# Recognition of YdeB by a Minibinder

The target is YdeB, a putative transcription factor from *Bacillus subtilis*: MFQIGDNIVYPMHGAGIIEAIEEKEFLEEKQQYYVIRMSISNMTVMIPTSKILSSNIRPVTDILALKHIMHIFQHGESDRLLPWKQRYKINTDKIKTGEIQEGAEVVRDLMRMKKEKALNASEKKMLDNAYEFLISELEVIKGITEKQIKSFG

The starting design is a 65-residue minibinder: ENLDGLEIIIPVAANDRLTVDIELDASGELVEFIFSDSSKPGERTLIAMPKPTARRLVKRLRELQ

Here is the predicted structure of the unmutated complex.
Amino acid sequence: MFQIGDNIVYPMHGAGIIEAIEEKEFLEEKQQYYVIRMSISNMTVMIPTSKILSSNIRPVTDILALKHIMHIFQHGESDRLLPWKQRYKINTDKIKTGEIQEGAEVVRDLMRMKKEKALNASEKKMLDNAYEFLISELEVIKGITEKQIKSFG
Amino acid sequence: ENLDGLEIIIPVAANDRLTVDIELDASGELVEFIFSDSSKPGERTLIAMPKPTARRLVKRLRELQ
């Protein structure tokens, strides 16, 4: 269960904060909802508290786990020479997981490609989205430094 | 209706409208209704509901024709 003030990640939407817990009636059914303010999109999200576990919503990553993710980002192997469509599907699936490591790998690989050649329109959009999601989570990790955030750029 | 969801435009005032985009969440367990109000640019509301609840909504809409 999350508390008001908790920072969370909603896969495909980025980091947000639990703003309230409210009871609502919809189609003659009363339920409690988390009211979540998303940091990226100026969006308010309402999700039933009873469905939070099945939603893949998770707490933001802690500072201890971040060191491993930084290592993977900086030193992990990027690619095998896969065809464009296979790489795009793999990256799409990684982003859908909502896991910070998976998103960091997508950002890493697309940034490395960008240094060598222009990305196509779909890859540019994917990089922008994945980077925005990643940064939104990093910015709310307790104990993170500006230097650590910049190491993903 | 597009490949990423259904867009519905609802006039709420003479020059205002409400747009609803309908998608599944990443888990495939929830239906996401994403509302945009033309009078409040950049502000959006996402309401997530379980698939059975979304089915009841569809049933209610059919009754209205």
């Amino acid at each position: 269960m999350f508390q008001i003030g908790d920072n969370i990640v909603y896969p495909m939407h980025g980091a947000g904060i639990i703003e309230a817990i409210e009871e609502k009636e919809f189609l003659e059914e009363k339920q409690q909802y988390y009211v979540i303010r998303m940091s990226i999109s100026n969006m308010t999200v309402m999700i039933p508290t009873s469905k939070i576990l099945s939603s893949n919503i998770r707490p933001v990553t802690d500072i201890l786990a971040l060191k491993h993710i930084m290592h993977i980002f900086q030193h992990g192997e990027s690619d095998r020479l896969l065809p464009w469509k296979q790489r795009y599907k793999i990256n799409t699936d990684k982003i859908k997981t909502g896991e910070i490591q998976e998103g960091a790998e997508v950002v890493r690989d697309l940034m490395r490609m960008k240094k060598e050649k222009a990305l196509n329109a779909s890859e540019k959009k994917m990089l922008d989205n994945a980077y925005e999601f990643l940064i939104s989570e990093l910015e709310v990790i307790k104990g993170i430094t500006e230097k650590q955030i910049k190491s993903f750029g | 209706e597009n490949l990423d969801g259904l867009e519905i435009i609802i006039p709420v005032a003479a020059n205002d409208r409400l747009t609803v985009d309908i998608e599944l969440d990443a888990s495939g367990e929830l239906v996401e209704f994403i509302f945009s109000d033309s009078s409040k640019p950049g502000e959006r509301t996402l309401i997530a509901m379980p698939k059975p609840t979304a089915r009841r909504l569809v049933k209610r809409l059919r009754e209205l024709q």

The site centers on an exposed target strand. The binder's fourth strand pairs with it, with Arg44, Leu46 and Ala48 making backbone hydrogen bonds to target Asn42, Thr44 and Met46. Binder Glu32 hydrogen-bonds to target Tyr10 and His13, a binder loop carrying Ser27 reaches target Ser54, and the binder's helix rests against target Phe26 and Leu27.

All structures and effects on binding described here are computational predictions, and none is measured. Each mutant is made from and compared with the baseline, the best design up to that point. Mutations are always in the binder.

## The binder's sheet and the approach to the paired strand

Asn15Gly is predicted to leave binding about the same. This position on the binder's second strand has no lasting contact with the target as either residue. New contacts appear elsewhere, including those of binder Glu1 with target Met12 and Tyr88, but they bring no net benefit, and the starting design remains the baseline.

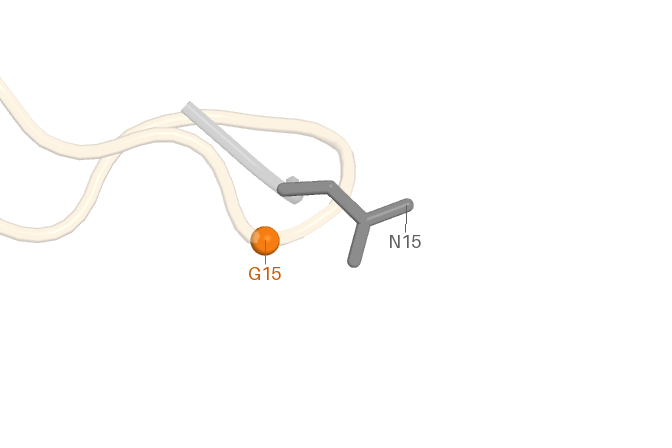
Asn15Gly, with the old binder laid onto the new pose, the old side chain gray and the new one orange; target residues, blue in close-ups, are too distant to appear here. The close-ups each come from a single predicted structure, whose polar contacts are dashed; a bond that most other predictions lack is treated as absent in the text.

Ile47Phe is predicted to improve binding and becomes the baseline. On the pairing strand, isoleucine only grazes target Met46, whereas phenylalanine lies against target Tyr33. Binder Pro50 also gains contact with target Pro48. The larger aromatic side chain probably reaches a surface that isoleucine cannot cover.

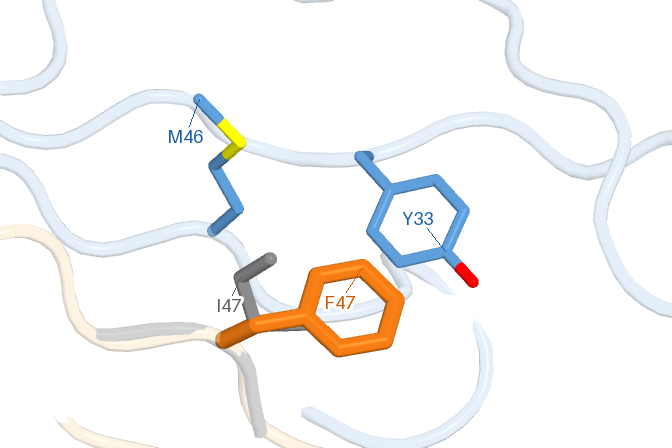
Ile47Phe, shown with target Tyr33 and Met46.

Glu43Pro is computed to be neutral and is not kept. In the loop leading into the pairing strand, both glutamate and proline merely brush target Asn42. Removing the charge and restricting the backbone seem to matter little in this setting, although binder Ser27 gains contacts with target Ser54 and Ser55.

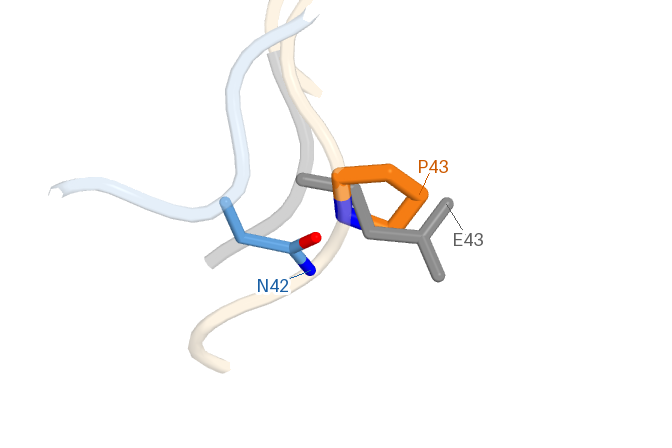
Glu43Pro beside target Asn42.

The double mutant Glu1Tyr and Phe47Val slightly underperforms in silico, so the baseline stands. Binder position 1 has no persistent partner before or after. Valine gives up the contact with target Tyr33 and, like the original isoleucine, only skims target Met46. Loss of the aromatic ring is a plausible cause, though the two mutations are not separated.

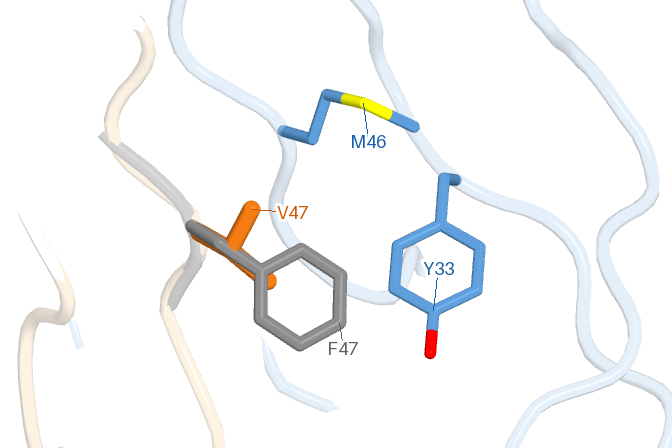
Phe47Val, shown with target Tyr33 and Met46.

Together, Asp25Ser and Glu43Pro are computed to be slightly favorable, and both are carried forward. Binder loop residue 25 stays at the fringe of target Tyr10, while Pro43 now rests against target Arg37, Asn42 and Met43. Binder Ser27, Glu29 and Leu30 gain contacts around target Ser54 and Ser55. Since proline alone is neutral on the same baseline, the small gain probably comes from Ser25 or from the combination.

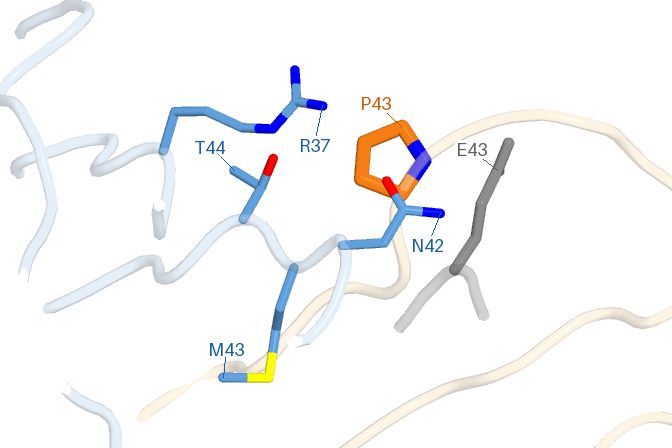
Glu43Pro among target Arg37, Asn42, Met43 and Thr44.

## The loop near target Lys96 and the outlying sheet positions

Ala26Lys is predicted to impair binding severely and is discarded. The alanine in this binder loop lies just within reach of target Pro11, Met12 and Lys96, while lysine presses against target Lys96 and Thr97. Binder Glu32 also loses its hydrogen bond to target His13. A long, positive side chain beside another lysine may cause repulsion or shift the binder, at a cost that new hydrogen bonds elsewhere do not repay.

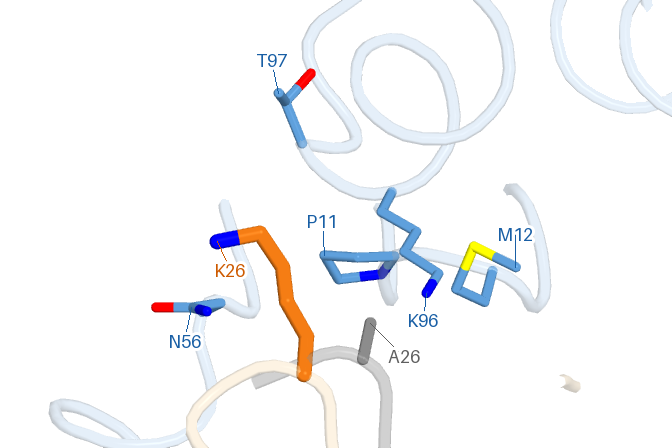
Ala26Lys with target Pro11, Met12, Asn56, Lys96 and Thr97.

Combining Asn15Gly with Asp37Leu is computed to be strongly unfavorable, and neither is kept. In the baseline, neither position makes steady contact with the target, and the mutant cannot be placed reliably enough to interpret its contacts. The earlier neutrality of Asn15Gly casts suspicion on Asp37Leu, which might disturb the binder's third strand, but that mutation is not tested alone.

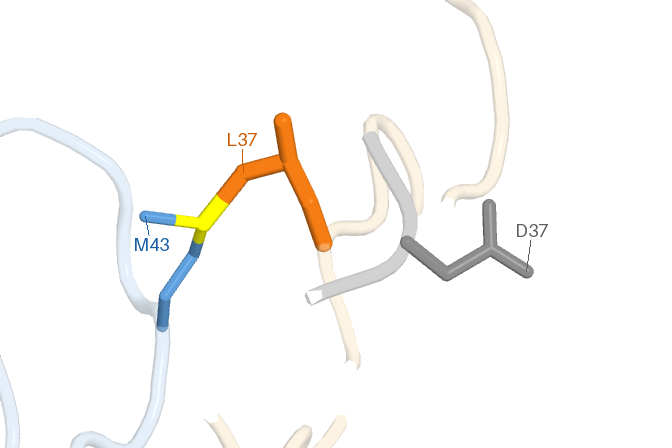
Asp37Leu, with the old binder laid onto the new pose and target Met43 drawn.

The mutant carrying Glu7Arg and Asn15Gly outperforms the baseline by a wide margin in silico and replaces it. Neither position, on the binder's first and second strands, engages the target before or after. Elsewhere, binder Ala26 meets target Lys96, Leu30 meets target Ser54 and Phe47 meets target Met46, while binder Pro43 and Arg44 lose some contacts. These exchanges do not readily explain so large a gain. The charge reversal and the glycine may act through the binder's own structure or overall charge, and neither can take sole credit.

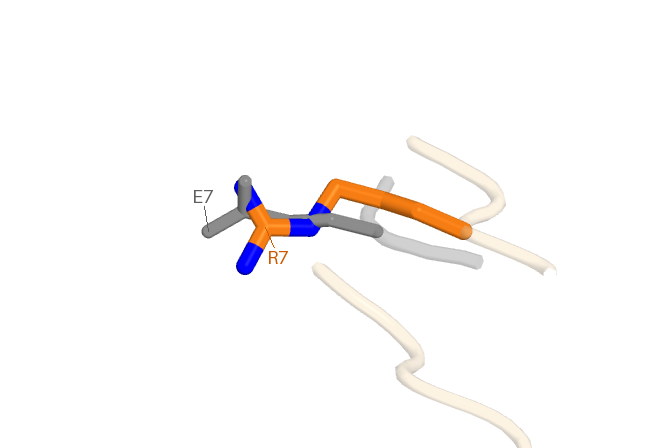
Glu7Arg, with no target residue near enough to be drawn.

## The paired strand and its flanking loops

Leu46Phe is predicted to impair binding greatly, so leucine stays. At the center of the pairing strand, Leu46 nestles against target His13, Met43 and Val45. Phenylalanine keeps these partners and the backbone hydrogen bonds, and adds target Tyr10. However, binder Ala26 loses target Pro11 and Lys96, and binder Leu30 loses target Ser54. The ring may be too bulky for this recess and displace the neighboring loop.

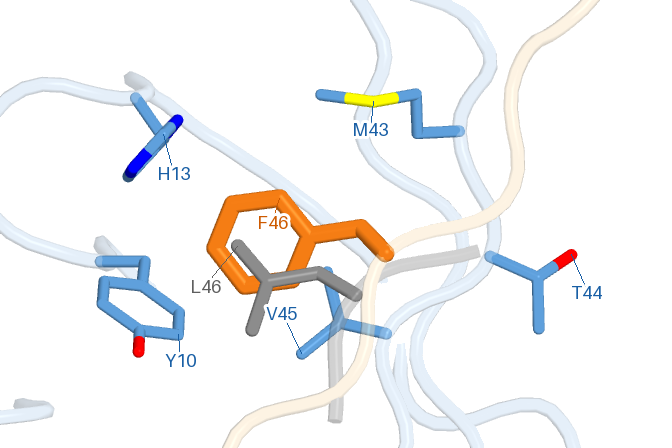
Leu46Phe among target Tyr10, His13, Met43, Thr44 and Val45.

The reversion Pro43Glu is predicted to improve binding slightly and enters the baseline. Both residues lie against target Asn42. With glutamate, binder Arg44 recovers its backbone hydrogen bond to that asparagine and adds a hydrogen bond to target Ser41, while binder Leu46 reaches target Tyr10. A less constrained loop may help the strand settle, but the earlier neutral exchange of these residues suggests that the benefit depends on the surrounding sequence.

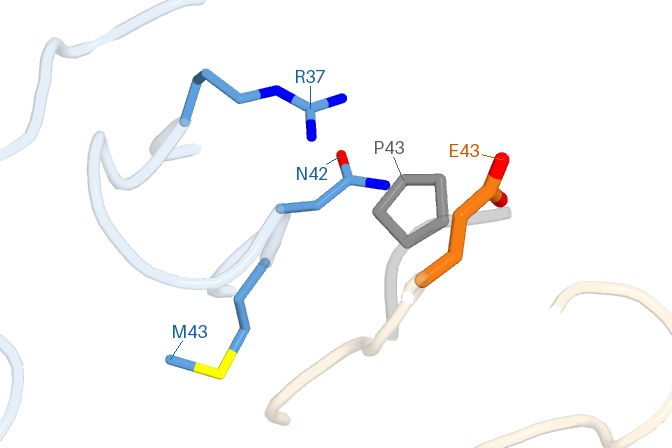
Pro43Glu with target Arg37, Asn42 and Met43.

Restoring two starting residues with Gly15Asn and Ser25Asp is computed to be highly unfavorable, and the baseline is retained. Binder position 15 remains out of contact, and position 25 still only grazes target Tyr10. Despite some gains elsewhere, the adjacent loop loosens: Ala26 leaves target Pro11, and Ser27 leaves target Ser54 and Asn56. Ser25 may help shape this loop, but its effect cannot be separated from that of Gly15. Binder Arg7 is still present, so it does not sustain the earlier gain by itself.

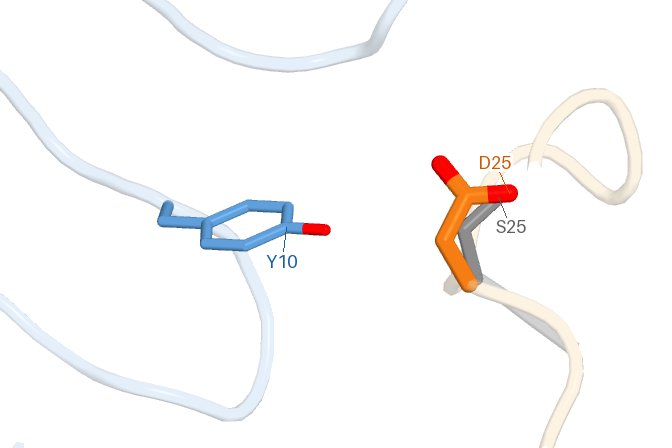
Ser25Asp beside target Tyr10.

Thr45Gln makes no appreciable difference in silico and is not adopted. On the pairing strand, threonine scarcely reaches target Thr44 and Met46, while the longer glutamine lies against Met46. Binder Ala48 meanwhile loses target Ile47 and binder Ser27 loses target Asn56, so gains and losses may cancel.

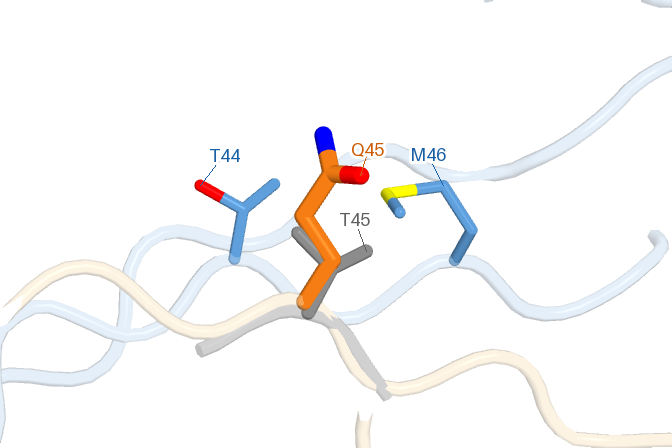
Thr45Gln with target Thr44 and Met46.

## Polar contacts and the rim

Ser27Tyr underperforms in silico, and serine is kept. The serine hydrogen-bonds to the backbone of target Ser54 and touches target Asn56. Tyrosine spreads across target Pro11, Ser55, Asn56 and Thr97, hydrogen-bonding to Asn56 and the Thr97 backbone. In exchange, the bond to Ser54 disappears, binder Leu30 leaves target Ser54 and Ser55, and binder Glu32 no longer rests against target His13. The large ring appears to win its own contacts at its neighbors' expense.

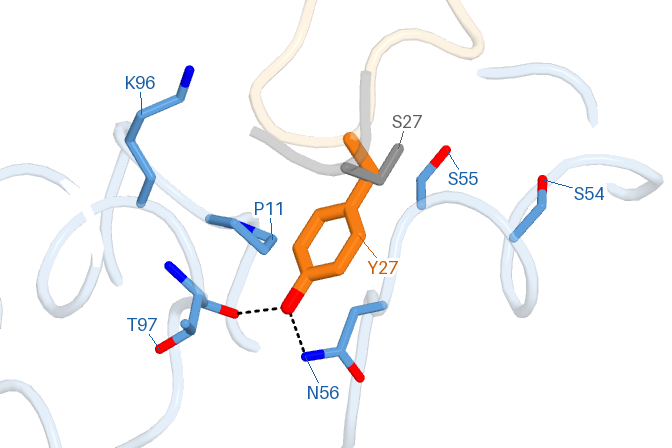
Ser27Tyr with target Pro11, Ser54, Ser55, Asn56, Lys96 and Thr97.

Glu32His is predicted to impair binding and is set aside. From the binder's third strand, glutamate hydrogen-bonds to both target Tyr10 and His13, whereas histidine engages only Tyr10. Binder Leu46 also loses contact with that tyrosine. A carboxylate, with two accepting oxygens, is probably better suited than an imidazole ring to bridging this pair.

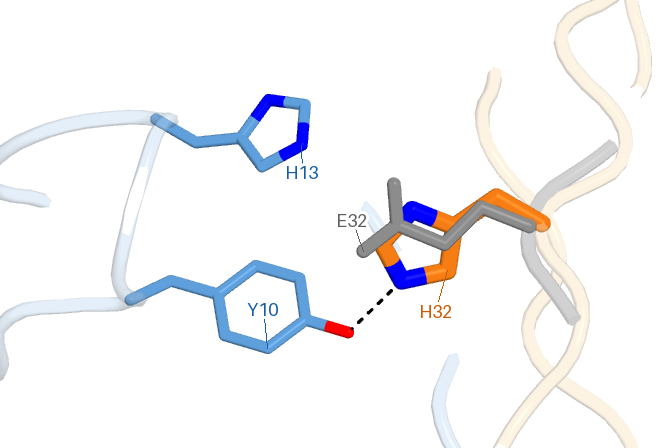
Glu32His with target Tyr10 and His13.

For Gly42Leu, computed binding is essentially unchanged, and the baseline stays. Glycine in this binder loop brushes target Asn42, and leucine makes equally faint contact with target Ser41, apparently finding no hydrophobic surface to cover. Binder Arg44 loses its hydrogen bonds to target Ser41 and Asn42, perhaps offset by new packing elsewhere, such as binder Thr45 against target Thr44.

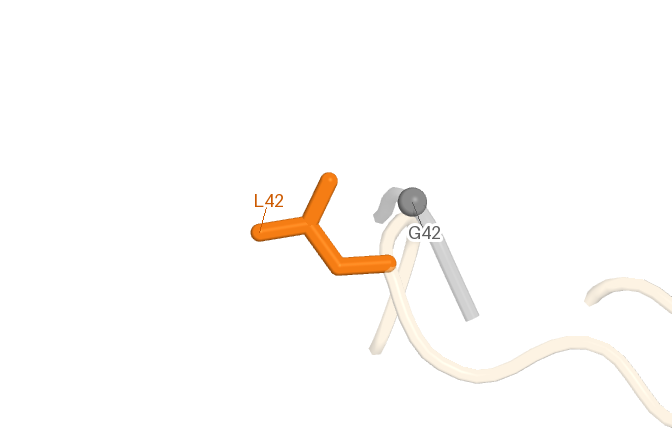
Gly42Leu, with no target residue close enough to be shown.

## The assembled interface

The best design carries Glu7Arg, Asn15Gly, Asp25Ser and Ile47Phe, and is predicted to bind far better than the starting design, with a confidently modelled interface.

Its sequence is: ENLDGLRIIIPVAAGDRLTVDIELSASGELVEFIFSDSSKPGERTLFAMPKPTARRLVKRLRELQ

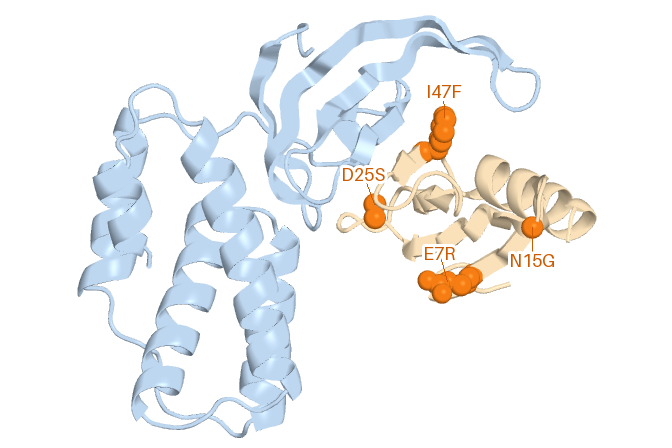
The final complex, with the target pale blue, the binder pale orange and the side chains that differ from the start as orange spheres.

The predictions favor a binder that pairs with the target's exposed strand through the backbone of residues 44, 46 and 48. On that binder strand, they prefer leucine to phenylalanine at 46 and an aromatic ring at 47, near target Tyr33 and Met46. They also favor a carboxylate at binder position 32 to bridge target Tyr10 and His13, and small loop residues, Ala26 and Ser27, against target Pro11 and Ser54. In the final model, binder Met49 and Leu57 cover target Phe26, while binder Arg56 and Arg60 form salt bridges with target Glu28, although no mutant tests these positions.

Outside the main contacts, the predictions favor binder Arg7, Gly15 and Ser25 as a set, and tentatively the retention of Asp37. The substitutions tried at binder positions 42, 43 and 45 matter little. The changes to avoid are lysine at 26, histidine at 32 and aromatic bulk at 27 or 46, each of which makes a new local contact yet lowers predicted binding as established contacts are lost.